Interviewer: The target is a Deferribacterales protein containing a calcium/calmodulin-dependent protein kinase II association domain.

Target sequence: MNEKSLWKFLEKHLNAIYSGDFKTYEETSHKDLTLYEWFVAPHRIEGLSFHKFMMENNWASTHDGFNIHLTNKKAQVYNDTAILTYTLIISYKNEGKIEHKVVNETRVVIKFGNTLKVVHVHKSPGK

Starting nanobody, numbered sequentially along the chain: QVQLVESGGGLVQPGGSLRLSCAASGFLLSKFYTGWYRQAPGKQRELVARFINEGRAYYADSVKGRFTISGDNAKNTVYLQMNSLKPEDTAVYYCNALRFRSFDGALYSEYWGQGTQVTVSS

Predicted structure:
């Protein structure tokens, strides 16, 4: 696995999330996905059905105008497994104001044949 | 106006059962990520049960097999069936509803009910 392709894959995955593109999100995620997202629940979230429900019930066209930026990027590659750590900065419009959210994230990516998939996500506050 | 109202609490003997209800007004619970929390005196509020996806729910280890979360979208109501109650289940039980405006959780609306007391005592 080459680092440039890993970061390009991650950007595709993240853009799918923030644009509400569940098809691309599903294609870039493993069905056994696990997540710690402190703002959702104090417990581990499993599978894709939670995020599918969220996209179908909580996403609206009000997410237009977002931008994402990755800083403090590090890729640790072990054969077909990569641990991607970074600080995600999201810029978005909230009630007429431009706001920024900063999140520290870990995503574990595994190569399955010719495809990459995210298998684990851990988030913590970046500020 | 958005409101959550819990009911169904009370005094029950160990081994007994209660069914808690959380009725919503001003919004559709089916559009929200819904759960039950509890708070015993002197302790932090803790998650007891939460809908996750497609008929699946998350339960705290201390209540697994005894408690069941369910919903009735036609009544805009979520339930917590509590069986085999123990003294350590004594707490105020709160209904909680979250609606995320972004997949990453940067924006969300959060609603809490007033709570309903459950007391398990001989």
């Amino acid at each position: 696995m080459n680092e440039k392709s890993l970061w390009k894959f991650l950007e595709k995955h993240l853009n799918a999330i923030y644009s509400g593109d569940f098809k691309t999100y599903e294609e870039t995620s493993h069905k056994d996905l696990t997540l710690y997202e402190w703002f959702v629940a104090p417990h581990r979230i499993e599978g894709l059905s939670f995020h599918k429900f969220m996209m179908e019930n909580n996403w609206a066209s009000t997410h237009d105008g977002f931008n994402i930026h990755l800083t403090n990027k590090k890729a640790q590659v072990y054969n077909d497994t990569a641990i991607l750590t970074y600080t995600l900065i999201i810029s978005y419009k909230n009630e007429g104001k431009i706001e920024h959210k900063v999140v520290n994230e870990t995503r574990v990516v595994i190569k399955f044949g010719n495809t990459l998939k995210v298998v684990h996500v851990h988030k913590s506050p970046g500020k | 106006q958005v409101q959550l109202v819990e009911s169904g609490g009370g005094l029950v003997q160990p081994g007994g059962s209660l069914r808690l209800s959380c009725a919503a007004s001003g919004f559709l619970l089916s559009k929200f990520y819904t759960g039950w929390y509890r708070q015993a005196p002197g302790k932090q509020r803790e998650l007891v049960a939460r809908f996750i996806n497609e008929g699946r729910a998350y339960y705290a280890d201390s209540v697994k097999g005894r408690f069941t979360i369910s919903g009735d979208n036609a009544k805009n109501t979520v339930y917590l069936q509590m069986n085999s109650l123990k003294p350590e289940d004594t707490a105020v039980y709160y209904c909680n509803a979250l609606r995320f405006r972004s997949f990453d959780g940067a924006l969300y609306s959060e609603y809490w009910g007033q709570g309903t007391q459950v007391t398990v005592s001989s």

Designer: Nothing is measured in a lab; structures and outcomes alike are computed predictions.

Interviewer: What do the binder substitutions F32Y in CDR1 and N53H in CDR2 do?

Designer: The starting nanobody has no reliable placement on the target, so neither original residue has known partners. The variant ranks about the same and is not kept. With an added hydroxyl at 32 and an imidazole at 53, its placement is still uncertain.

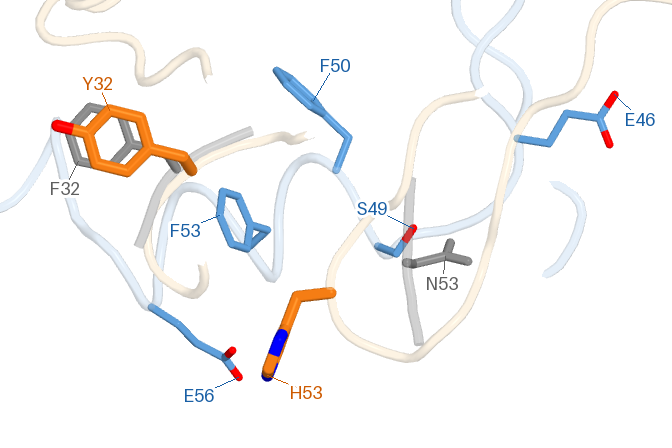
Binder substitutions N53H and F32Y, with old side chains gray, new ones orange, and target residues including S49, F50 and F53 blue. Throughout, dashed lines are the polar contacts of just the one model drawn; the description keeps to bonds found in a majority of the models.

Interviewer: What about F100W and L107M in CDR3?

Designer: Predicted affinity is essentially unchanged. A larger ring and a more flexible chain keep both sites hydrophobic, but no clear binding mode emerges.

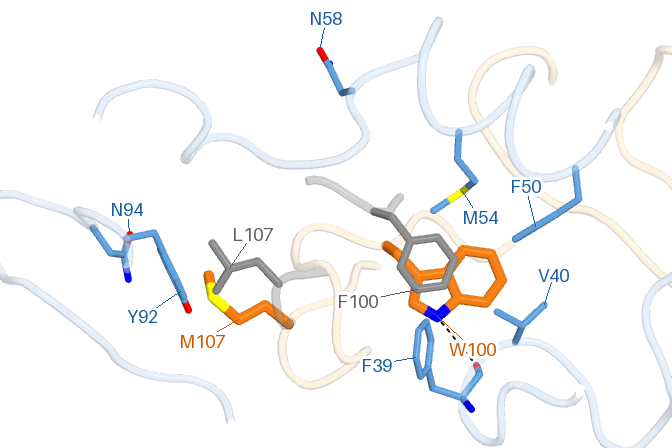
F100W and L107M with target residues including F39, M54 and Y92.

Interviewer: And L98F with F103Y, in the same loop?

Designer: This pair is predicted to bind worse than the start. Both side chains grow, but without a dependable structure I cannot say whether crowding is responsible.

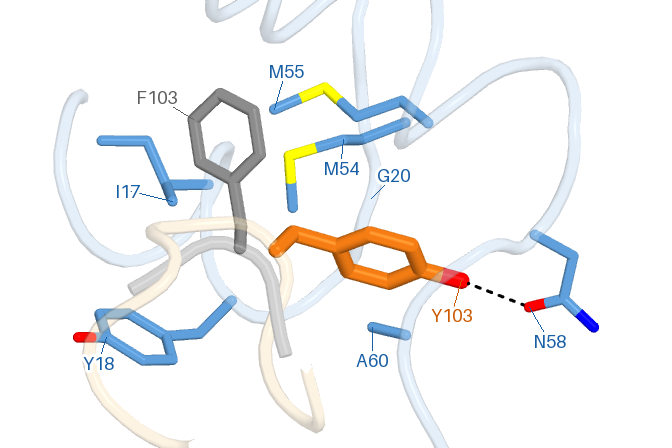
F103Y with target residues including I17, G20 and M55.

Interviewer: How does F32L fare alongside G105I in CDR3?

Designer: It ranks roughly level with the start. Losing a ring at 32 and gaining a branched side chain at 105 leaves the docking unresolved.

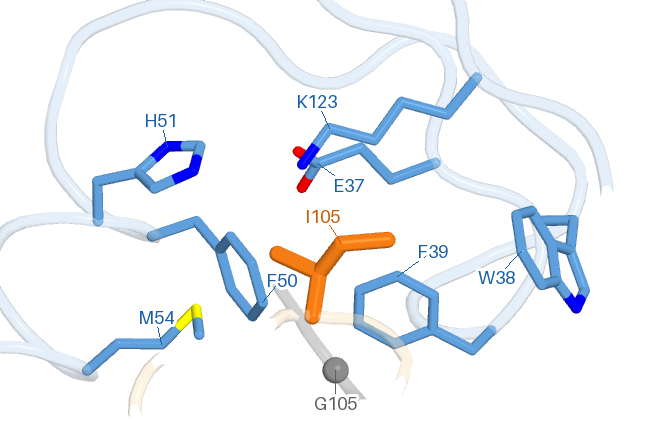
G105I with target residues including W38, F39 and K123.

Interviewer: Suppose E54T in CDR2 is paired with G105W?

Designer: The calculation disfavors that. It removes a negative charge and replaces a flexible glycine with the bulkiest side chain, but no trustworthy contacts show which matters.

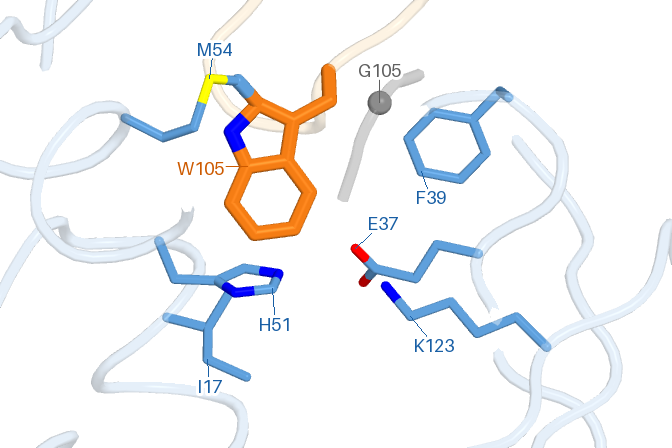
G105W with target residues including E37, F39 and H51.

Interviewer: What happens with F32I and Y33G in CDR1, plus L107F?

Designer: Predicted affinity decreases. CDR1 loses aromatic rings while CDR3 gains one, and the complex remains too uncertain to explain the drop.

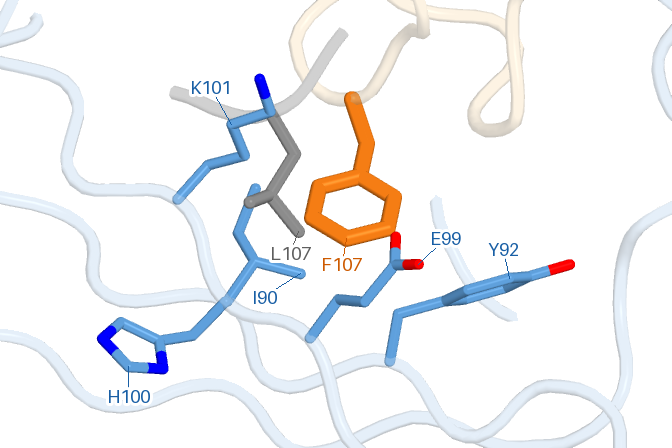
L107F, with the old binder laid onto the new pose, and target residues including I90, Y92 and K101.

Interviewer: And K31S in CDR1 with G105Y?

Designer: Together they are expected to hurt, so the start remains the best design so far. Again there is no settled placement. Both variants with a ring at 105 rank worse, though each carries another substitution.

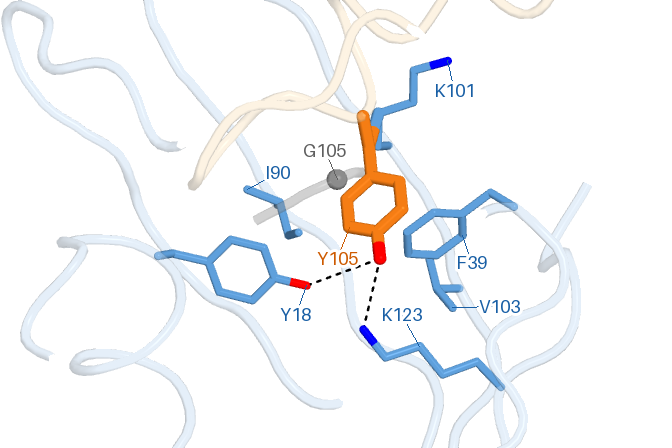
G105Y, with the old binder laid onto the new pose, and target residues including Y18, F39 and V103.

Interviewer: What about E54P in CDR2 with A106V in CDR3?

Designer: Neither E54 nor A106 has assignable contacts. The variant is predicted to bind better and becomes the best design so far, now with a well-defined placement. Binder P54 rests against target F53, and V106 sits among target I90, K101, V103 and K123. Proline may stiffen CDR2, while valine offers more nonpolar surface to hydrophobic residues and lysine stems. Either or both could account for the gain.

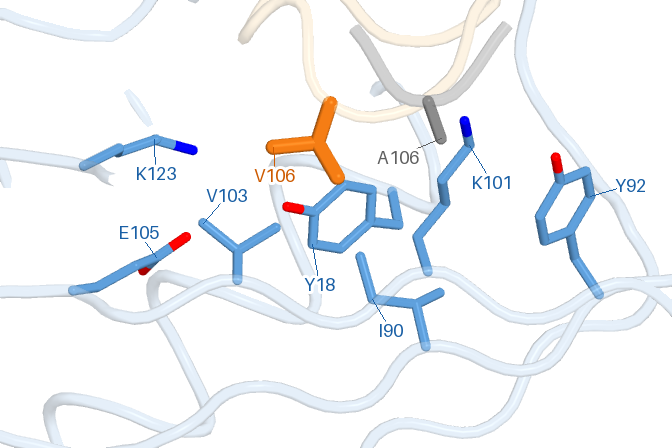
A106V with target residues including I90, K101, V103 and K123.

Interviewer: On that background, what do F103Y and V106T do?

Designer: Binder F103 lies against target I17, G20, F22, Y25, H51 and M55, and V106 occupies the patch just described. The variant ranks worse and is dropped. Its placement becomes uncertain. Each substitution brings a hydroxyl into largely nonpolar packing, where shedding water may go unrewarded.

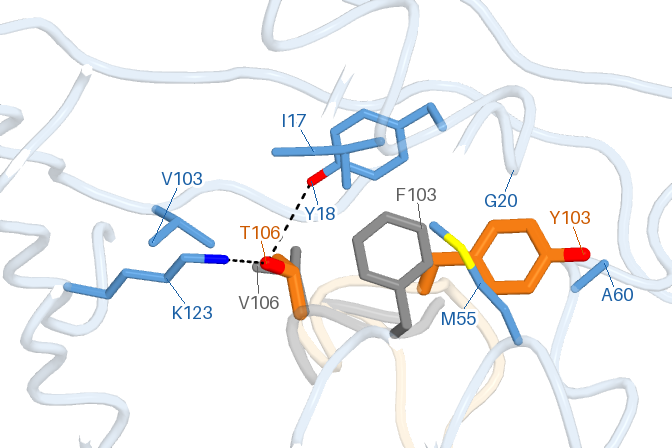
F103Y and V106T with target residues including I17, M55, V103 and K123.

Interviewer: How about R101Q and L107F in CDR3?

Designer: The backbone of binder R101 hydrogen-bonds to target H63, while L107 nestles against target Y18, H63, I90, Y92 and K101. Predicted affinity decreases sharply, and the defined docking disappears. Glutamine could in principle keep a backbone bond, so I suspect the rigid ring fits poorly at 107, though losing arginine's charge may also count.

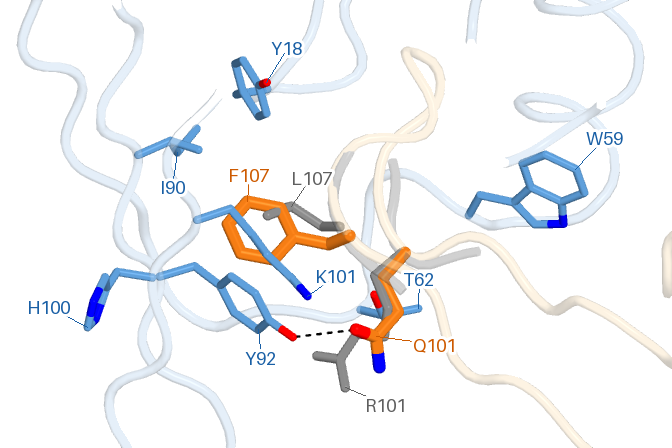
L107F and R101Q with target residues including Y18, I90, Y92 and K101.

Interviewer: And G105D with Y108N, also in CDR3?

Designer: Binder G105 has no consistent target partner, and Y108 only grazes target K101. This variant is predicted to bind far worse, with no reliable placement, and is also discarded. Those sparse contacts do not explain the loss; perhaps the original residues support the loop's shape.

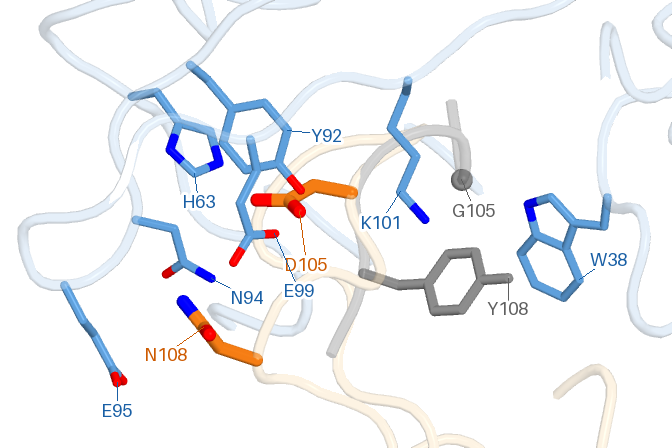
G105D and Y108N, with the variant laid onto the earlier design's pose, and target residues including W38, Y92 and K101.

Interviewer: What follows from S102T, D104G and S109R in that loop?

Designer: Binder S102 touches target Y18. D104 contacts target I17, hydrogen-bonds to Y18 and forms a salt bridge with K123, but sits near the target's negatively charged E105. Binder S109 has no lasting contact. The calculation favors the variant, and all three substitutions carry forward.

Now T102 meets target F66, the G104 backbone hydrogen-bonds to target K123, and R109 lies against target W59. Binder Y33 also leaves target W59 and gains contacts with F53 and the F50 backbone. Relieving charge repulsion may outweigh the lost salt bridge, but no substitution is isolated here.

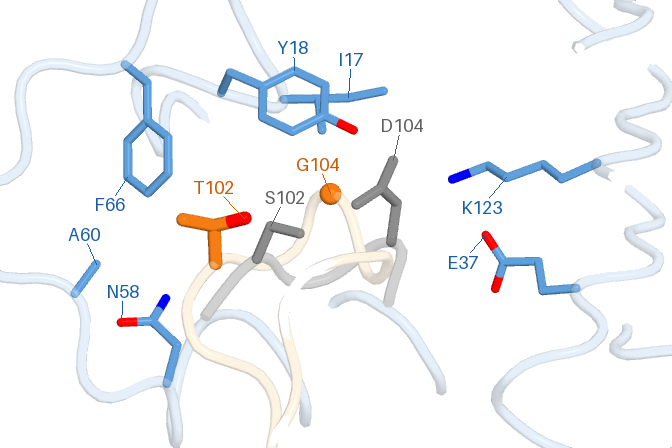
D104G and S102T with target residues including Y18, F66 and K123.

Interviewer: What about Y33W in CDR1 with R50K in CDR2?

Designer: Binder Y33 presses against target F50, F53 and M54 and hydrogen-bonds to the backbones of F50 and M54. Binder R50 bonds to the target's V40 backbone. The pair is expected to hurt and is not kept.

K50 preserves that bond, while W33 contacts target V40, F50 and W59 without tyrosine's hydrogen bonds. Binder N53 and R99 also lose their bonds to target S49 and N57, respectively. The larger ring may disturb the surrounding fit.

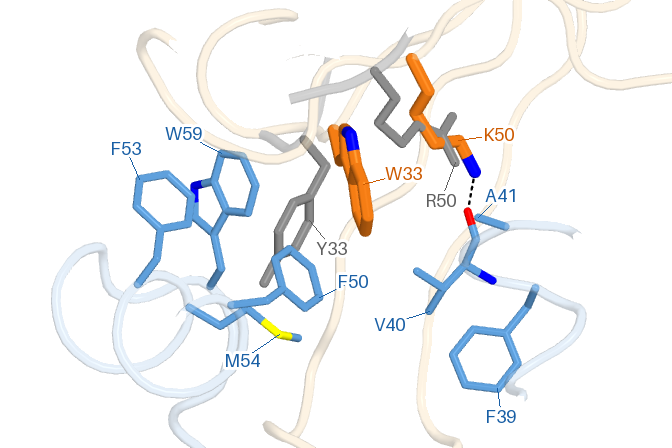
Y33W and R50K with target residues including V40, F50, M54 and W59.

Interviewer: And F32Q with N53P?

Designer: Binder F32 just brushes target F53, and N53 touches and hydrogen-bonds to target S49. Predicted affinity increases, making this the best design so far.

Q32 stays peripheral, near target F53 and N58. Binder P53 now lies against target F53, P54 moves over to target S49, and R50 adds packing with target V40. Consecutive prolines may hold CDR2 in a shape suited to this target helix, though Q32 could contribute.

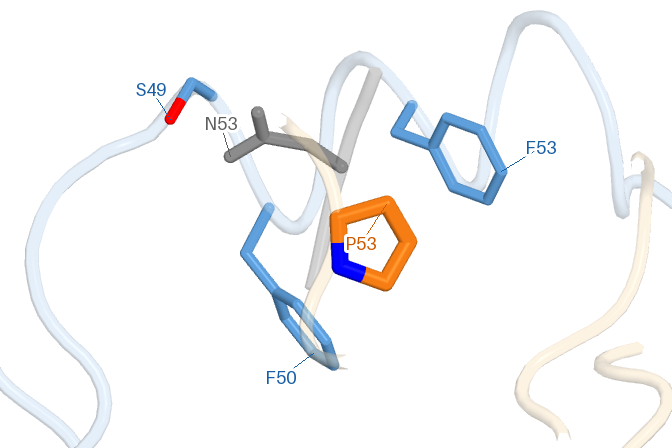
N53P with target residues S49, F50 and F53.

Interviewer: What do R101L and F103L do in CDR3?

Designer: At this stage binder R101 contacts target Y92 and hydrogen-bonds to N94 and the K93 backbone. Binder F103 is surrounded by target I17, G20, D21, F22, Y25, H51, M54 and M55. The variant ranks worse and is set aside.

L101 only skims target W59, A60 and F66. L103 gains a backbone bond with target I17 but loses several neighbors, including both methionines. Leucine may underfill that site, although the arginine's bonds are lost too.

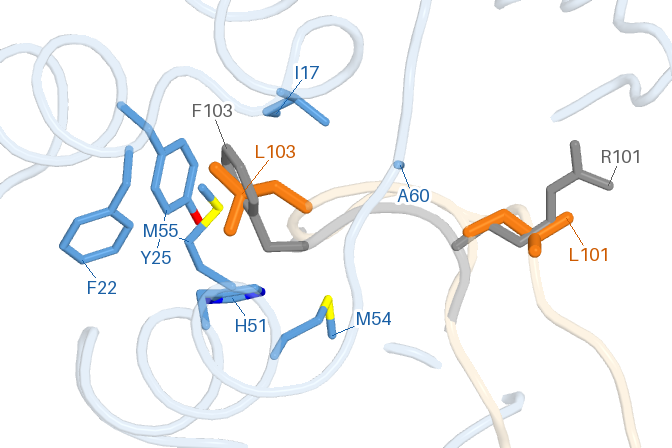
F103L and R101L with target residues including I17, F22, M54, M55 and A60.

Interviewer: And R101L paired with Y33L in CDR1?

Designer: Binder R101 starts with those same partners, and Y33 still lies against target F50, F53 and M54, bonding to the F50 and M54 backbones. This variant is predicted to bind far better, and both substitutions are kept.

The nanobody shifts on the target. L33 settles against target V40 and F50, while L101 makes only glancing contact with target A60 and S61. Binder S30 and K31 engage target W59, and R50 gains a hydrogen bond to the target's F39 backbone. A compact hydrophobe at 33 may permit a better seating that repays the lost hydrogen bonds. R101L appears in both a worse and a better variant, so its own effect is unresolved.

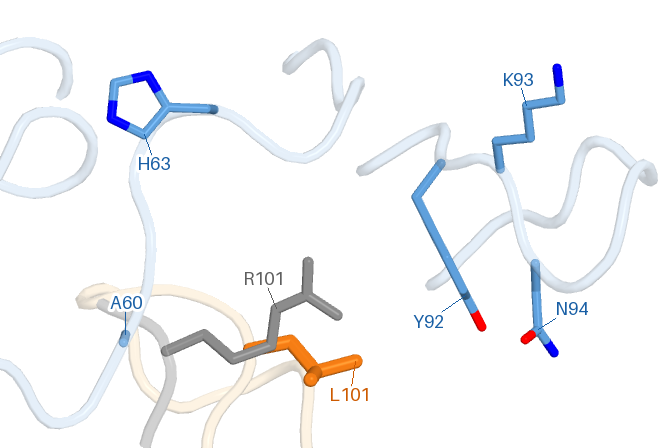
R101L with target residues including A60, Y92, K93 and N94.

Interviewer: Which design is best overall?

Designer: That one, which ranks far better than the start and has a confidently predicted interface. It carries F32Q, Y33L, N53P, E54P, R101L, S102T, D104G, A106V and S109R.

Final sequence: QVQLVESGGGLVQPGGSLRLSCAASGFLLSKQLTGWYRQAPGKQRELVARFIPPGRAYYADSVKGRFTISGDNAKNTVYLQMNSLKPEDTAVYYCNALRFLTFGGVLYREYWGQGTQVTVSS

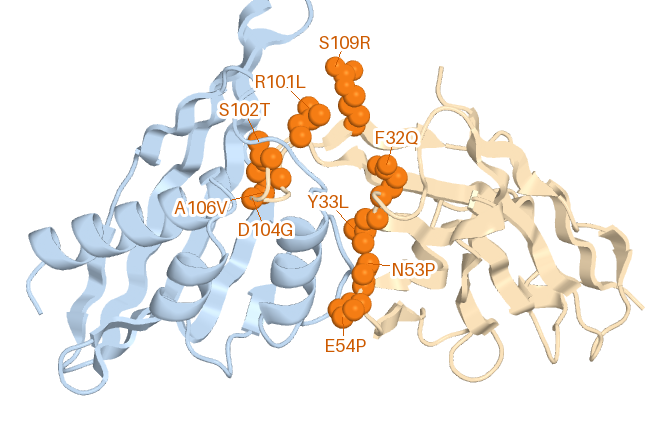
The whole final complex, with the target pale blue, the binder pale orange, and side chains that differ from the start as orange spheres.

Interviewer: What does this target want from a binder?

Designer: The predictions favor well-fitted nonpolar packing, supported by hydrogen bonds involving backbone. In CDR1 and CDR2, that means aliphatic L33 and I52 against target V40 and F50, and prolines at 53 and 54 against target F53. Binder R50 donates hydrogen bonds to the target's F39 and V40 backbone, Y58 covers target A41 through H43, and S30 and K31 hold target W59.

In CDR3, they favor hydrophobic L98, F100 and Y108 around target F39, and phenylalanine at 103 against target I17, M54 and M55. Valine at 106 meets target W38, F39, V103 and K123, and leucine at 107 meets target I90, Y92 and K101. Small residues suit the positions flanking binder F103: T102 by target Y18 and F66, and G104 offering its backbone to target K123. Binder R109 adds a hydrogen bond to target N94.

The calculation disfavors variants with tyrosine or leucine at 103, threonine at 106, phenylalanine at 107, asparagine at 108, an aromatic or aspartate at 105, or glycine or tryptophan at 33. Each comes with other substitutions, so these are provisional things to avoid.